# Editing an antibody Fv against DamX

The target is the cell division protein DamX from Pseudomonas fluorescens, possibly a single domain of it: MTVAKAAGGSWYAGQPTGNYVVQILGTSSESAAQNFVKEQGGEYRYFKKVLNGKPLYVITYGNFANRDAAVSAIKALPAKVQAGKPWPRTVASVQQELATTR

The starting binder is an antibody Fv: VH: QVQLQQSGPELEKPGASVKISCKASGYTDTEFYMNWVKQSHGKSLEWIGLIDADDGKTSYNQKFRGKATLTVDKSSSTAYMDLLSLTSEDSAVYFCAREDKRNPIEVYWGSGTPVTVSS VL: DIELTQSPAIMSASPGEKVTMTCSASSSYLLIHWYQQKSGTSPKRWIYDASGLMSGVPGRFSGSGSGNSYSLTISSVEAEDDATYYCQQDMYIPYTFGSGTKVEIK

The two are predicted to dock like this:
Amino acid sequence: MTVAKAAGGSWYAGQPTGNYVVQILGTSSESAAQNFVKEQGGEYRYFKKVLNGKPLYVITYGNFANRDAAVSAIKALPAKVQAGKPWPRTVASVQQELATTR
Amino acid sequence: QVQLQQSGPELEKPGASVKISCKASGYTDTEFYMNWVKQSHGKSLEWIGLIDADDGKTSYNQKFRGKATLTVDKSSSTAYMDLLSLTSEDSAVYFCAREDKRNPIEVYWGSGTPVTVSS
Amino acid sequence: DIELTQSPAIMSASPGEKVTMTCSASSSYLLIHWYQQKSGTSPKRWIYDASGLMSGVPGRFSGSGSGNSYSLTISSVEAEDDATYYCQQDMYIPYTFGSGTKVEIK
Repeated sequence: MTVAKAAGGSWYAGQPTGNYVVQILGTSSESAAQNFVKEQGGEYRYFKKVLNGKPLYVITYGNFANRDAAVSAIKALPAKVQAGKPWPRTVASVQQELATTR
Repeated sequence: QVQLQQSGPELEKPGASVKISCKASGYTDTEFYMNWVKQSHGKSLEWIGLIDADDGKTSYNQKFRGKATLTVDKSSSTAYMDLLSLTSEDSAVYFCAREDKRNPIEVYWGSGTPVTVSS
Repeated sequence: DIELTQSPAIMSASPGEKVTMTCSASSSYLLIHWYQQKSGTSPKRWIYDASGLMSGVPGRFSGSGSGNSYSLTISSVEAEDDATYYCQQDMYIPYTFGSGTKVEIK
């Protein structure tokens, strides 16, 4: 029996479905995602999804009880990160992507 | 698949305004940014700005502030760009490009709308 | 604004030749994509995030690079590869494009 775990995937599964995370960016490089999260620290995490048979690593920030909290948190991010179009999304939507491959 | 149909060629006089449309068909969700791009003859591509299809928030290249205005009509799945106070420098082909939020490698381009501003 | 500098501006190649073009970025930590545009048509995203081929892109195309330097290589050009290739970043607003590399196939 082999248990494969995407980095950060189990964390998202344990969060309330109505909570929000801020999507920061997606990259095809897991090492780039790992370096981003390591360098930024704190509330940054990433998960793997498969899009058209290819991996996409999505970096997220935070864990917020509602959309307004996530939107407010975006405003406090460094200006360089804000320029990258951070997007609030539900934990439910992340869990759905982790559960299904596209 | 998402298909983007842009409005047809425009011929205008200096000082006029033009409104270009970009209608999406296929998918009708609002989890995307509609980008607009200018390509002058013999020149590279210039990003004008984007509009969030969900909440209507816009981000503009500073070069195009006051020149371009982006709007979206959710009910018709149509994005619009208004170009104001046209000059010969505005003569170009204008593209819309749909950037998916969940799957950001997915970008779909319209066919382009030529705009010619004659003196 | 992030500046993307492409080189060369124009190149000629015969069918079967290997061609390489470059894109230099004024900043690191970017998402660099490549577009192909044939005369009279819309740009098409060709390569995403430095090295990922979009669906339908022939295997003779490859992308590489990181940091400030990226390249697109066609291992053995074909007549249909006659086009202008643009690099682009869309990590930071405003999105920016390189000036393009025009590939002419003899």

The site combines strand residues (Gln23, Leu25, Thr27, Lys49, Leu51 and Trp87), the region around Ser28, and a stretch from helical Lys80 and Ala83 into the Lys85 loop. It offers several positive charges alongside nonpolar patches.

None of these binders has been made or assayed, so all structures and outcomes are computed. Binder residues are always marked heavy or light, and unmarked residues belong to the target. Numbering is sequential along each chain and follows no antibody scheme. Each step is built on the running best and compared with it.

## Step 1: heavy E106Q

Heavy E106Q leaves predicted affinity about the same. Heavy Glu106, in CDR-H3, hydrogen bonds to Asn52, whereas the neutral glutamine only grazes Leu51 and Asn52. That bond appears to contribute little, and the starting design remains the running best.

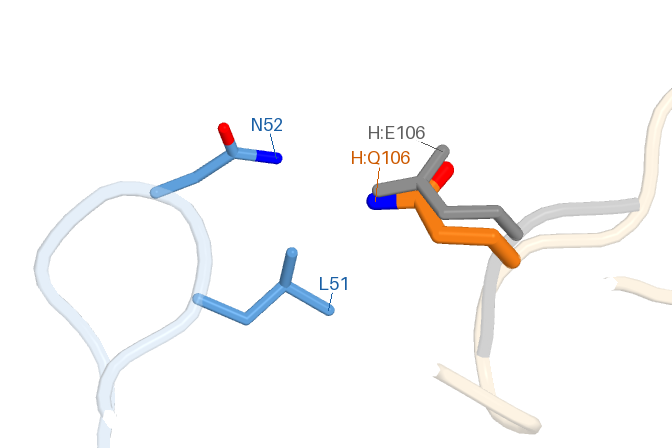
Heavy E106Q beside Leu51 and Asn52, with the old side chain gray, the new one orange and target residues blue. Dashes in these pictures mark polar contacts in a single prediction; the text follows the consensus of the predictions, so the two can differ.

## Step 2: heavy Y33E

Heavy Y33E is predicted to impair binding and is dropped. The CDR-H1 tyrosine lies against Lys85, and glutamate replaces that packing with a salt bridge. The pose shifts: heavy Leu50 leaves Lys85, light Asp49 loses its bond to Thr27, and heavy Ile105 moves from Leu51 to Thr27 and Leu56. Lysine has a long hydrocarbon stem, and covering it here may matter more than adding another acid.

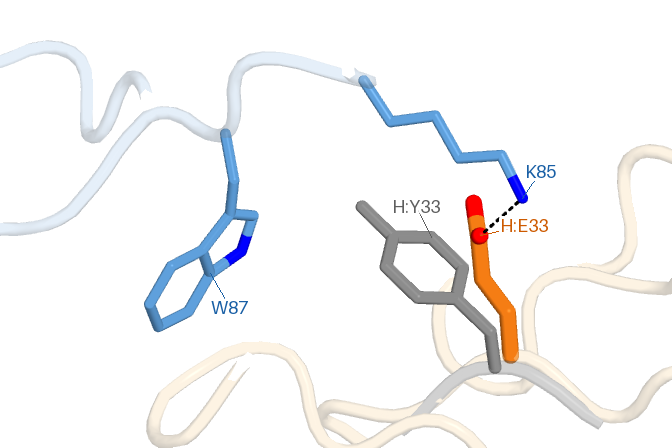
Heavy Y33E with Lys85 and Trp87.

## Step 3: light I93R

With light I93R, predicted affinity hardly moves, so the edit is not kept. The CDR-L3 isoleucine packs against Lys85, while arginine finds no lasting partner. Light Asp90 gains a salt bridge to Lys85 and light Tyr95 loses its hydrogen bond there, among other changes that may roughly cancel.

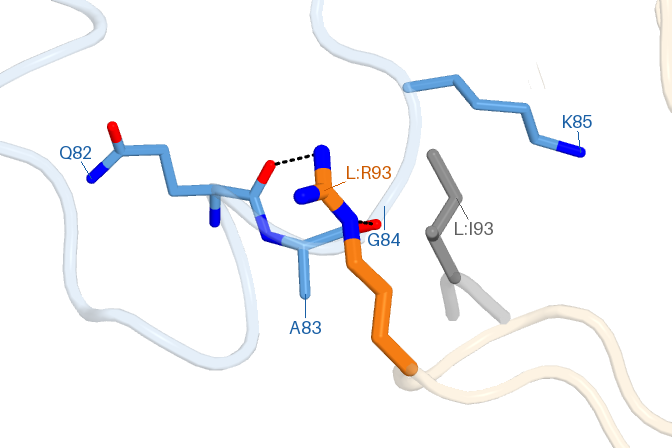
Light I93R near Gln82, Ala83, Gly84 and Lys85.

## Step 4: light L53W

Light L53W makes no appreciable difference to the calculation and is set aside. This CDR-L2 position hydrogen bonds to Lys54 through its backbone, which tryptophan does just as leucine does. That probably explains why so much extra bulk has so little effect.

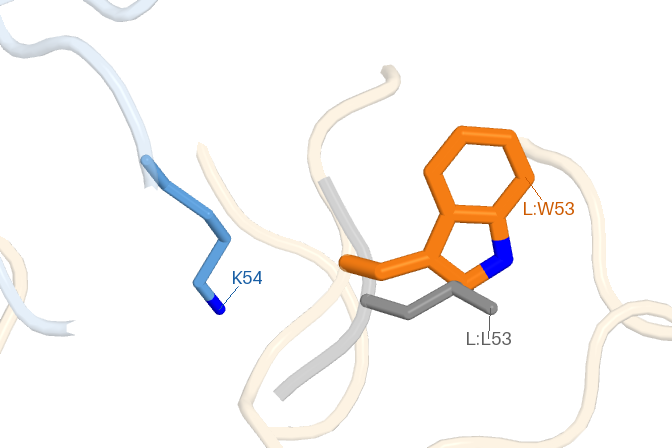
Light L53W next to Lys54.

## Step 5: heavy E106D

Heavy E106D is neutral for predicted binding, and the running best stands. Aspartate keeps the charge but is shorter, losing the Asn52 bond and merely brushing Leu51 and Asn52. As with glutamine, the bond looks dispensable.

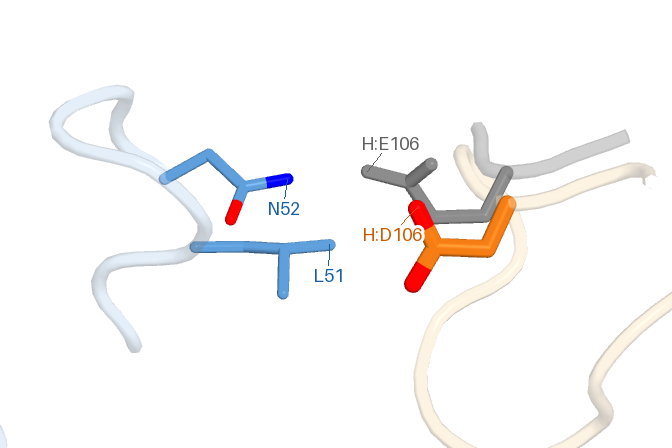
Heavy E106D with Leu51 and Asn52.

## Step 6: heavy R102N

Heavy R102N is strongly disfavored by the calculation and is discarded. The CDR-H3 arginine rests on Trp87 and bonds to Lys49 through its backbone, although it sits near the like charge of Arg89. With asparagine, the complex cannot be modelled reliably, so there are no new contacts to read. Arginine's long chain and flat, charged tip suit an aromatic face, and that benefit plausibly outweighs the repulsion.

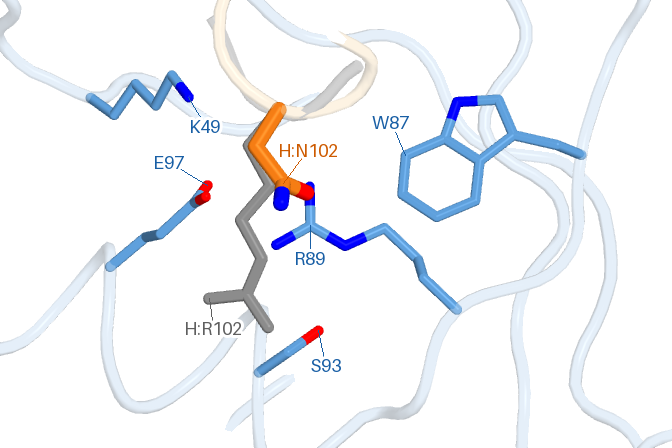
Heavy R102N among Lys49, Trp87, Arg89, Ser93 and Glu97.

## Step 7: light Y48F

Predicted affinity rises with light Y48F. The tyrosine, a framework residue just before CDR-L2, makes only glancing contact with Ser28 and Lys54, while phenylalanine packs against Leu56. Removing the hydroxyl likely lets the ring settle on this nonpolar side chain. Elsewhere, the light Asp90 backbone gains a bond to Lys85, and heavy Leu50 loses its packing there. This design becomes the running best.

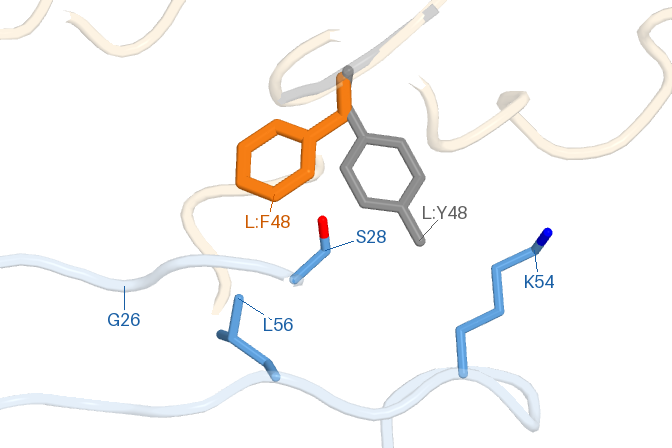
Light Y48F with Gly26, Ser28, Lys54 and Leu56.

## Step 8: heavy R102T + light D90Q

Heavy R102T + light D90Q is predicted to impair binding severely, and neither edit is kept. Heavy Arg102 had been contacting Trp87 and Lys49, and light Asp90, in CDR-L3, had a backbone bond to Lys85. No trustworthy pose emerges for the pair. Losing the arginine could be enough, given step 6, but the light edit's share is unknown.

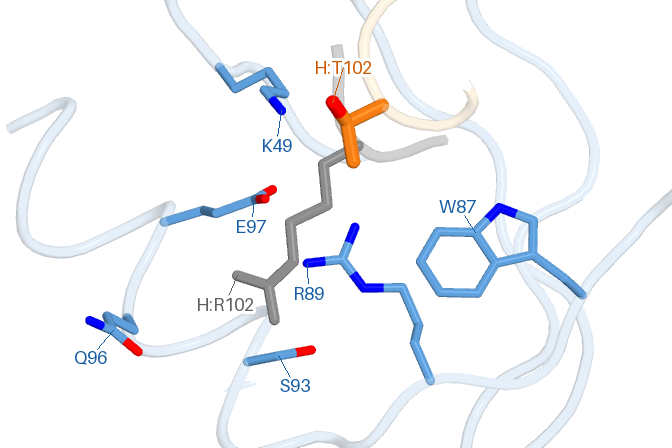
Heavy R102T with Lys49, Trp87, Arg89, Ser93, Gln96 and Glu97.

## Step 9: heavy N103H + light L53I

The calculation rates heavy N103H + light L53I about level with the running best, which stays. In CDR-H3, histidine reproduces the asparagine's hydrogen bond to Lys49 and its packing on Leu51. Light Ile53 keeps the backbone bond to Lys54, consistent with a position that tolerates different side chains.

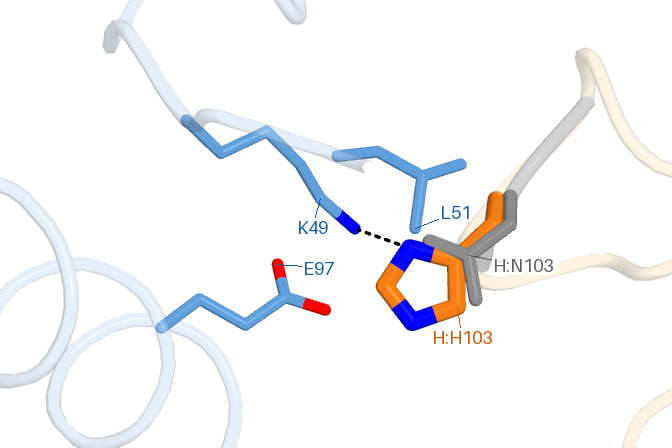
Heavy N103H near Lys49, Leu51 and Glu97.

## Step 10: heavy N103S + light D49S

Predicted affinity falls sharply with heavy N103S + light D49S, so both are dropped. Heavy Ser103 still touches Leu51 but no longer bonds to Lys49. In CDR-L2, light Asp49 had hydrogen bonded to the side chains of Thr27 and Ser28. Serine packs against them, but its remaining bonds involve backbone atoms. CDR-L3 also loses contacts with Ala83 and Lys85. A carboxylate is a good acceptor for neighboring hydroxyls, so its removal is a plausible cause, though the edits cannot be separated.

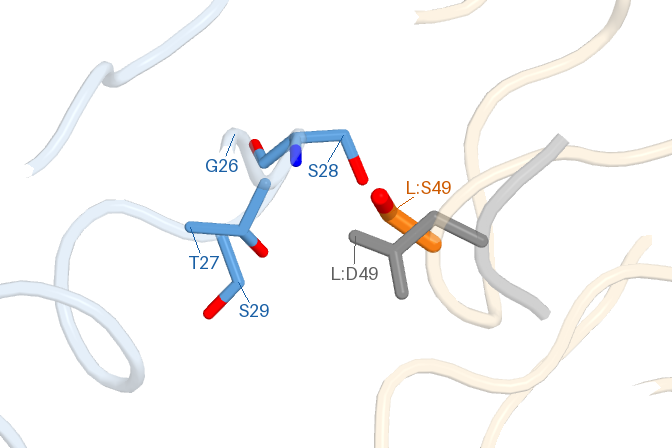
Light D49S against Gly26, Thr27, Ser28 and Ser29.

## Step 11: light G52V + light Y95F

Light G52V + light Y95F is predicted to improve binding. In CDR-L2, valine packs against Lys54 where glycine had no stable contact. In CDR-L3, phenylalanine gives up the tyrosine's hydrogen bond to Lys85 but stays packed against it.

Light Asp90 trades its backbone bond for a salt bridge to Lys85, heavy Leu50 returns to that lysine, and heavy Asp55 pairs with Arg67. A backbone bond between light Ile93 and Ala83 is lost. Nonpolar cover for both lysines may explain the gain, but neither edit can be credited alone. Both pass into the running best.

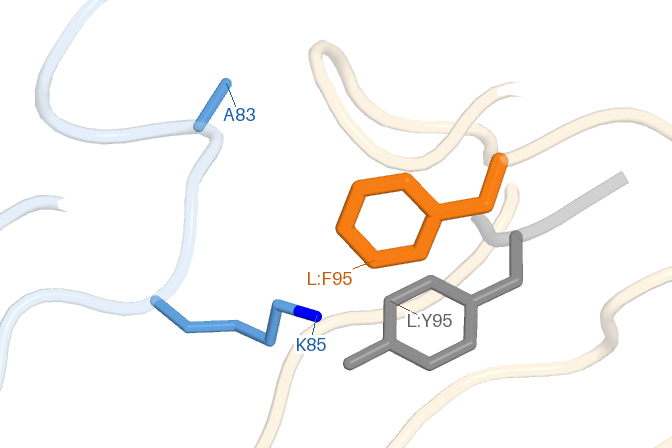
Light Y95F with Ala83 and Lys85.

## Step 12: heavy I105L

Heavy I105L has little effect on predicted affinity and is not retained. The CDR-H3 isoleucine packs on Leu51, while leucine leans against Asn52 instead. Exact side-chain shape seems unimportant here.

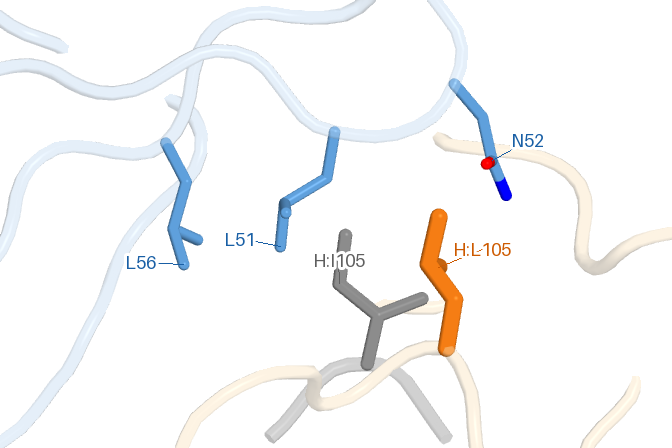
Heavy I105L near Leu51, Asn52 and Leu56.

## Step 13: light I93A

Light I93A is favored by the calculation and joins the running best. At this stage the isoleucine packs against Ala83, and alanine exchanges that contact for a backbone-to-backbone hydrogen bond with the same residue. The smaller side chain may let the main chains meet more comfortably. Arginine's neutral result in step 3 also suggests that the isoleucine's packing is expendable.

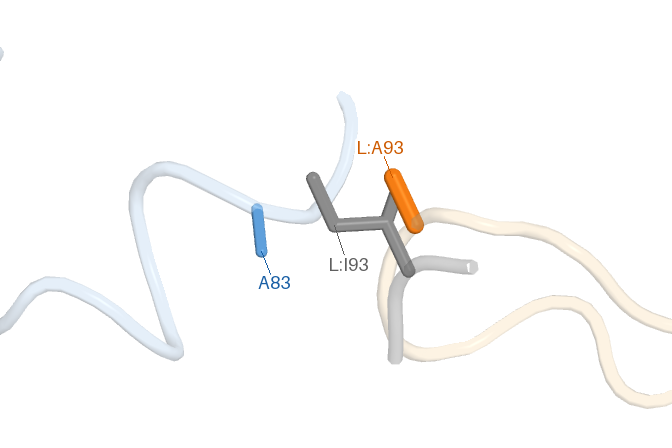
Light I93A beside Ala83.

## Step 14: light V52F + light M54Q

Light V52F + light M54Q brings a large drop in predicted affinity and is rejected. Phenylalanine lies against Ser28 and Ser29, abandoning the valine's contact with Lys54. Glutamine loses the methionine's faint touch on that lysine. Light Phe48 and heavy Ile105 both leave Leu56, and light Asp49 loses a bond to Ser28. The bulky ring may be displacing CDR-L2, although the glutamine could contribute too.

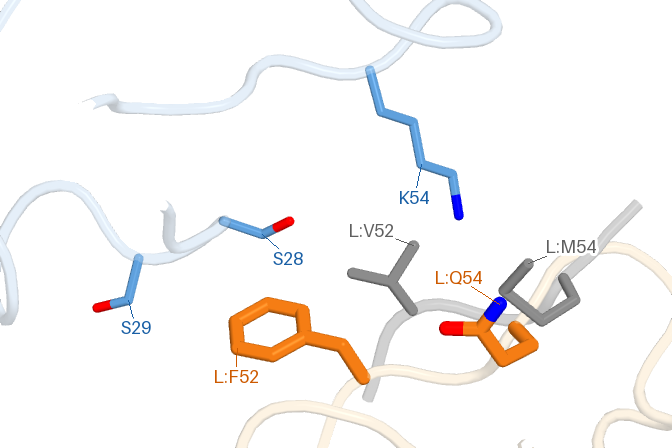
Light V52F + light M54Q with Ser28, Ser29 and Lys54.

## Step 15: light D49E

Light D49E is heavily disfavored by the calculation, so aspartate stays. Glutamate preserves the charge and the hydrogen bonds to Thr27 and Ser28, with its packing moving from Ser28 to Thr27. The losses come elsewhere: light Phe48 leaves Leu56, light Met91 leaves Leu25, and heavy Glu99 stops packing on Lys85. Accommodating the extra methylene probably strains the surrounding fit. Together with step 10, this suggests that both length and acceptor chemistry matter.

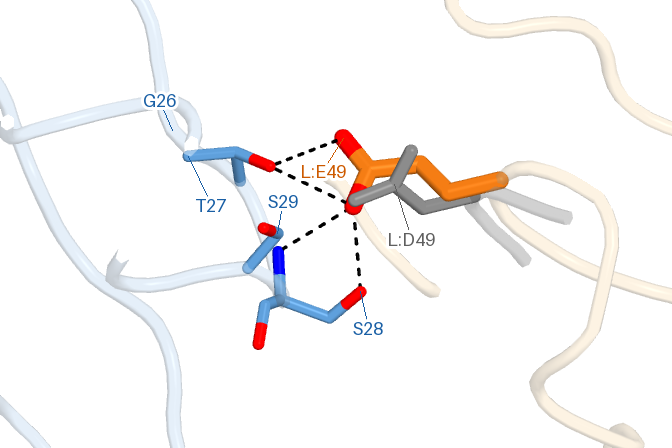
Light D49E with Gly26, Thr27, Ser28 and Ser29.

## Step 16: heavy K101H

Predicted binding is essentially unchanged by heavy K101H, which is not carried forward. Like lysine, the CDR-H3 histidine packs on Trp87 and bonds to Gln23 through its backbone. It adds a hydrogen bond to Trp87, and heavy Arg102 gains a salt bridge to Glu97, while light Leu53 loses its bond to Lys54. The contacts alone do not explain why the additions bring no net gain.

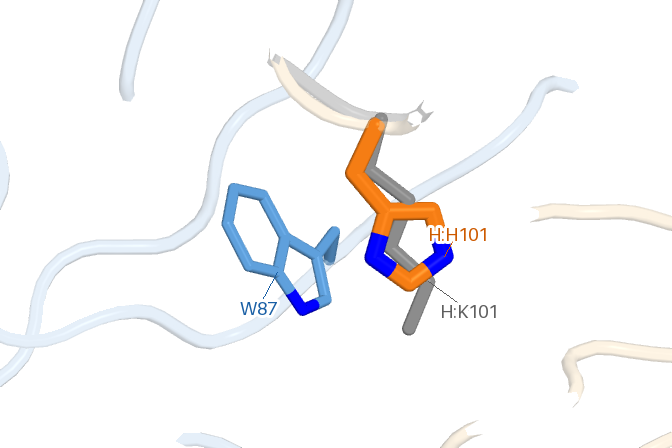
Heavy K101H against Trp87.

## Step 17: heavy I105V

The calculation shows no real preference for or against heavy I105V, and isoleucine stays. It now packs on Leu56, whereas the shorter valine only skims Leu51 and Leu56. Heavy Glu106 regains its Asn52 bond. Like leucine earlier, valine suggests a forgiving position.

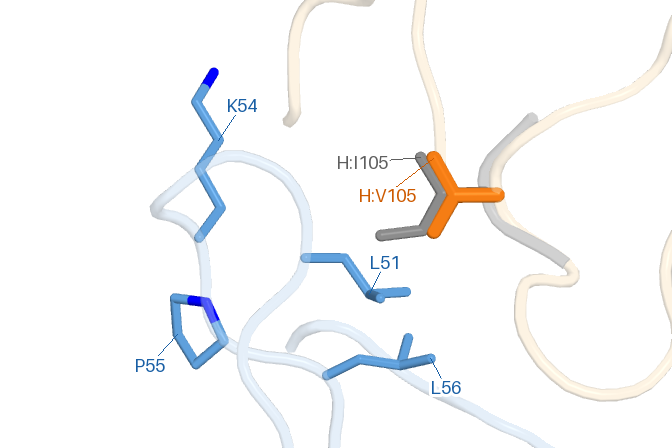
Heavy I105V with Leu51, Lys54, Pro55 and Leu56.

## The final design

The best design overall carries light Y48F + G52V + I93A + Y95F, with the heavy chain unchanged. Its interface is modelled with confidence, and its predicted binding is far better than that of the start.

Final sequence: VH: QVQLQQSGPELEKPGASVKISCKASGYTDTEFYMNWVKQSHGKSLEWIGLIDADDGKTSYNQKFRGKATLTVDKSSSTAYMDLLSLTSEDSAVYFCAREDKRNPIEVYWGSGTPVTVSS VL: DIELTQSPAIMSASPGEKVTMTCSASSSYLLIHWYQQKSGTSPKRWIFDASVLMSGVPGRFSGSGSGNSYSLTISSVEAEDDATYYCQQDMYAPFTFGSGTKVEIK

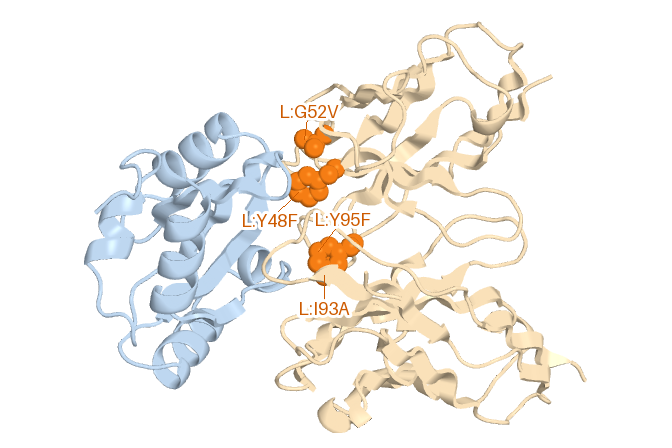
The final complex, with the target pale blue, the binder pale orange and side chains that differ from the start as orange spheres.

## What this target wants from a binder

The predictions favor surrounding Lys85 with both packing and charge. Heavy Tyr33, heavy Leu50 and light Phe95 lie against it, while heavy Glu99 and light Asp90 supply salt bridges. At Trp87 they favor the long arginine of heavy 102, and at Thr27 and Ser28 the short carboxylate of light Asp49.

Nearby, the preference is for a nonpolar ring at light 48 against Leu56 and a small residue at light 93 beside Ala83. Valine at light 52 suits Lys54 in the model, though its gain is shared with light Phe95. Light 53 and heavy 101, 105 and 106 tolerate the replacements tried.

The calculations argue against short polar residues at heavy 102, an acid in place of heavy Tyr33, and a longer acid at light 49. On the weaker evidence of paired edits, they also discourage serine at light 49 and a bulky ring at light 52.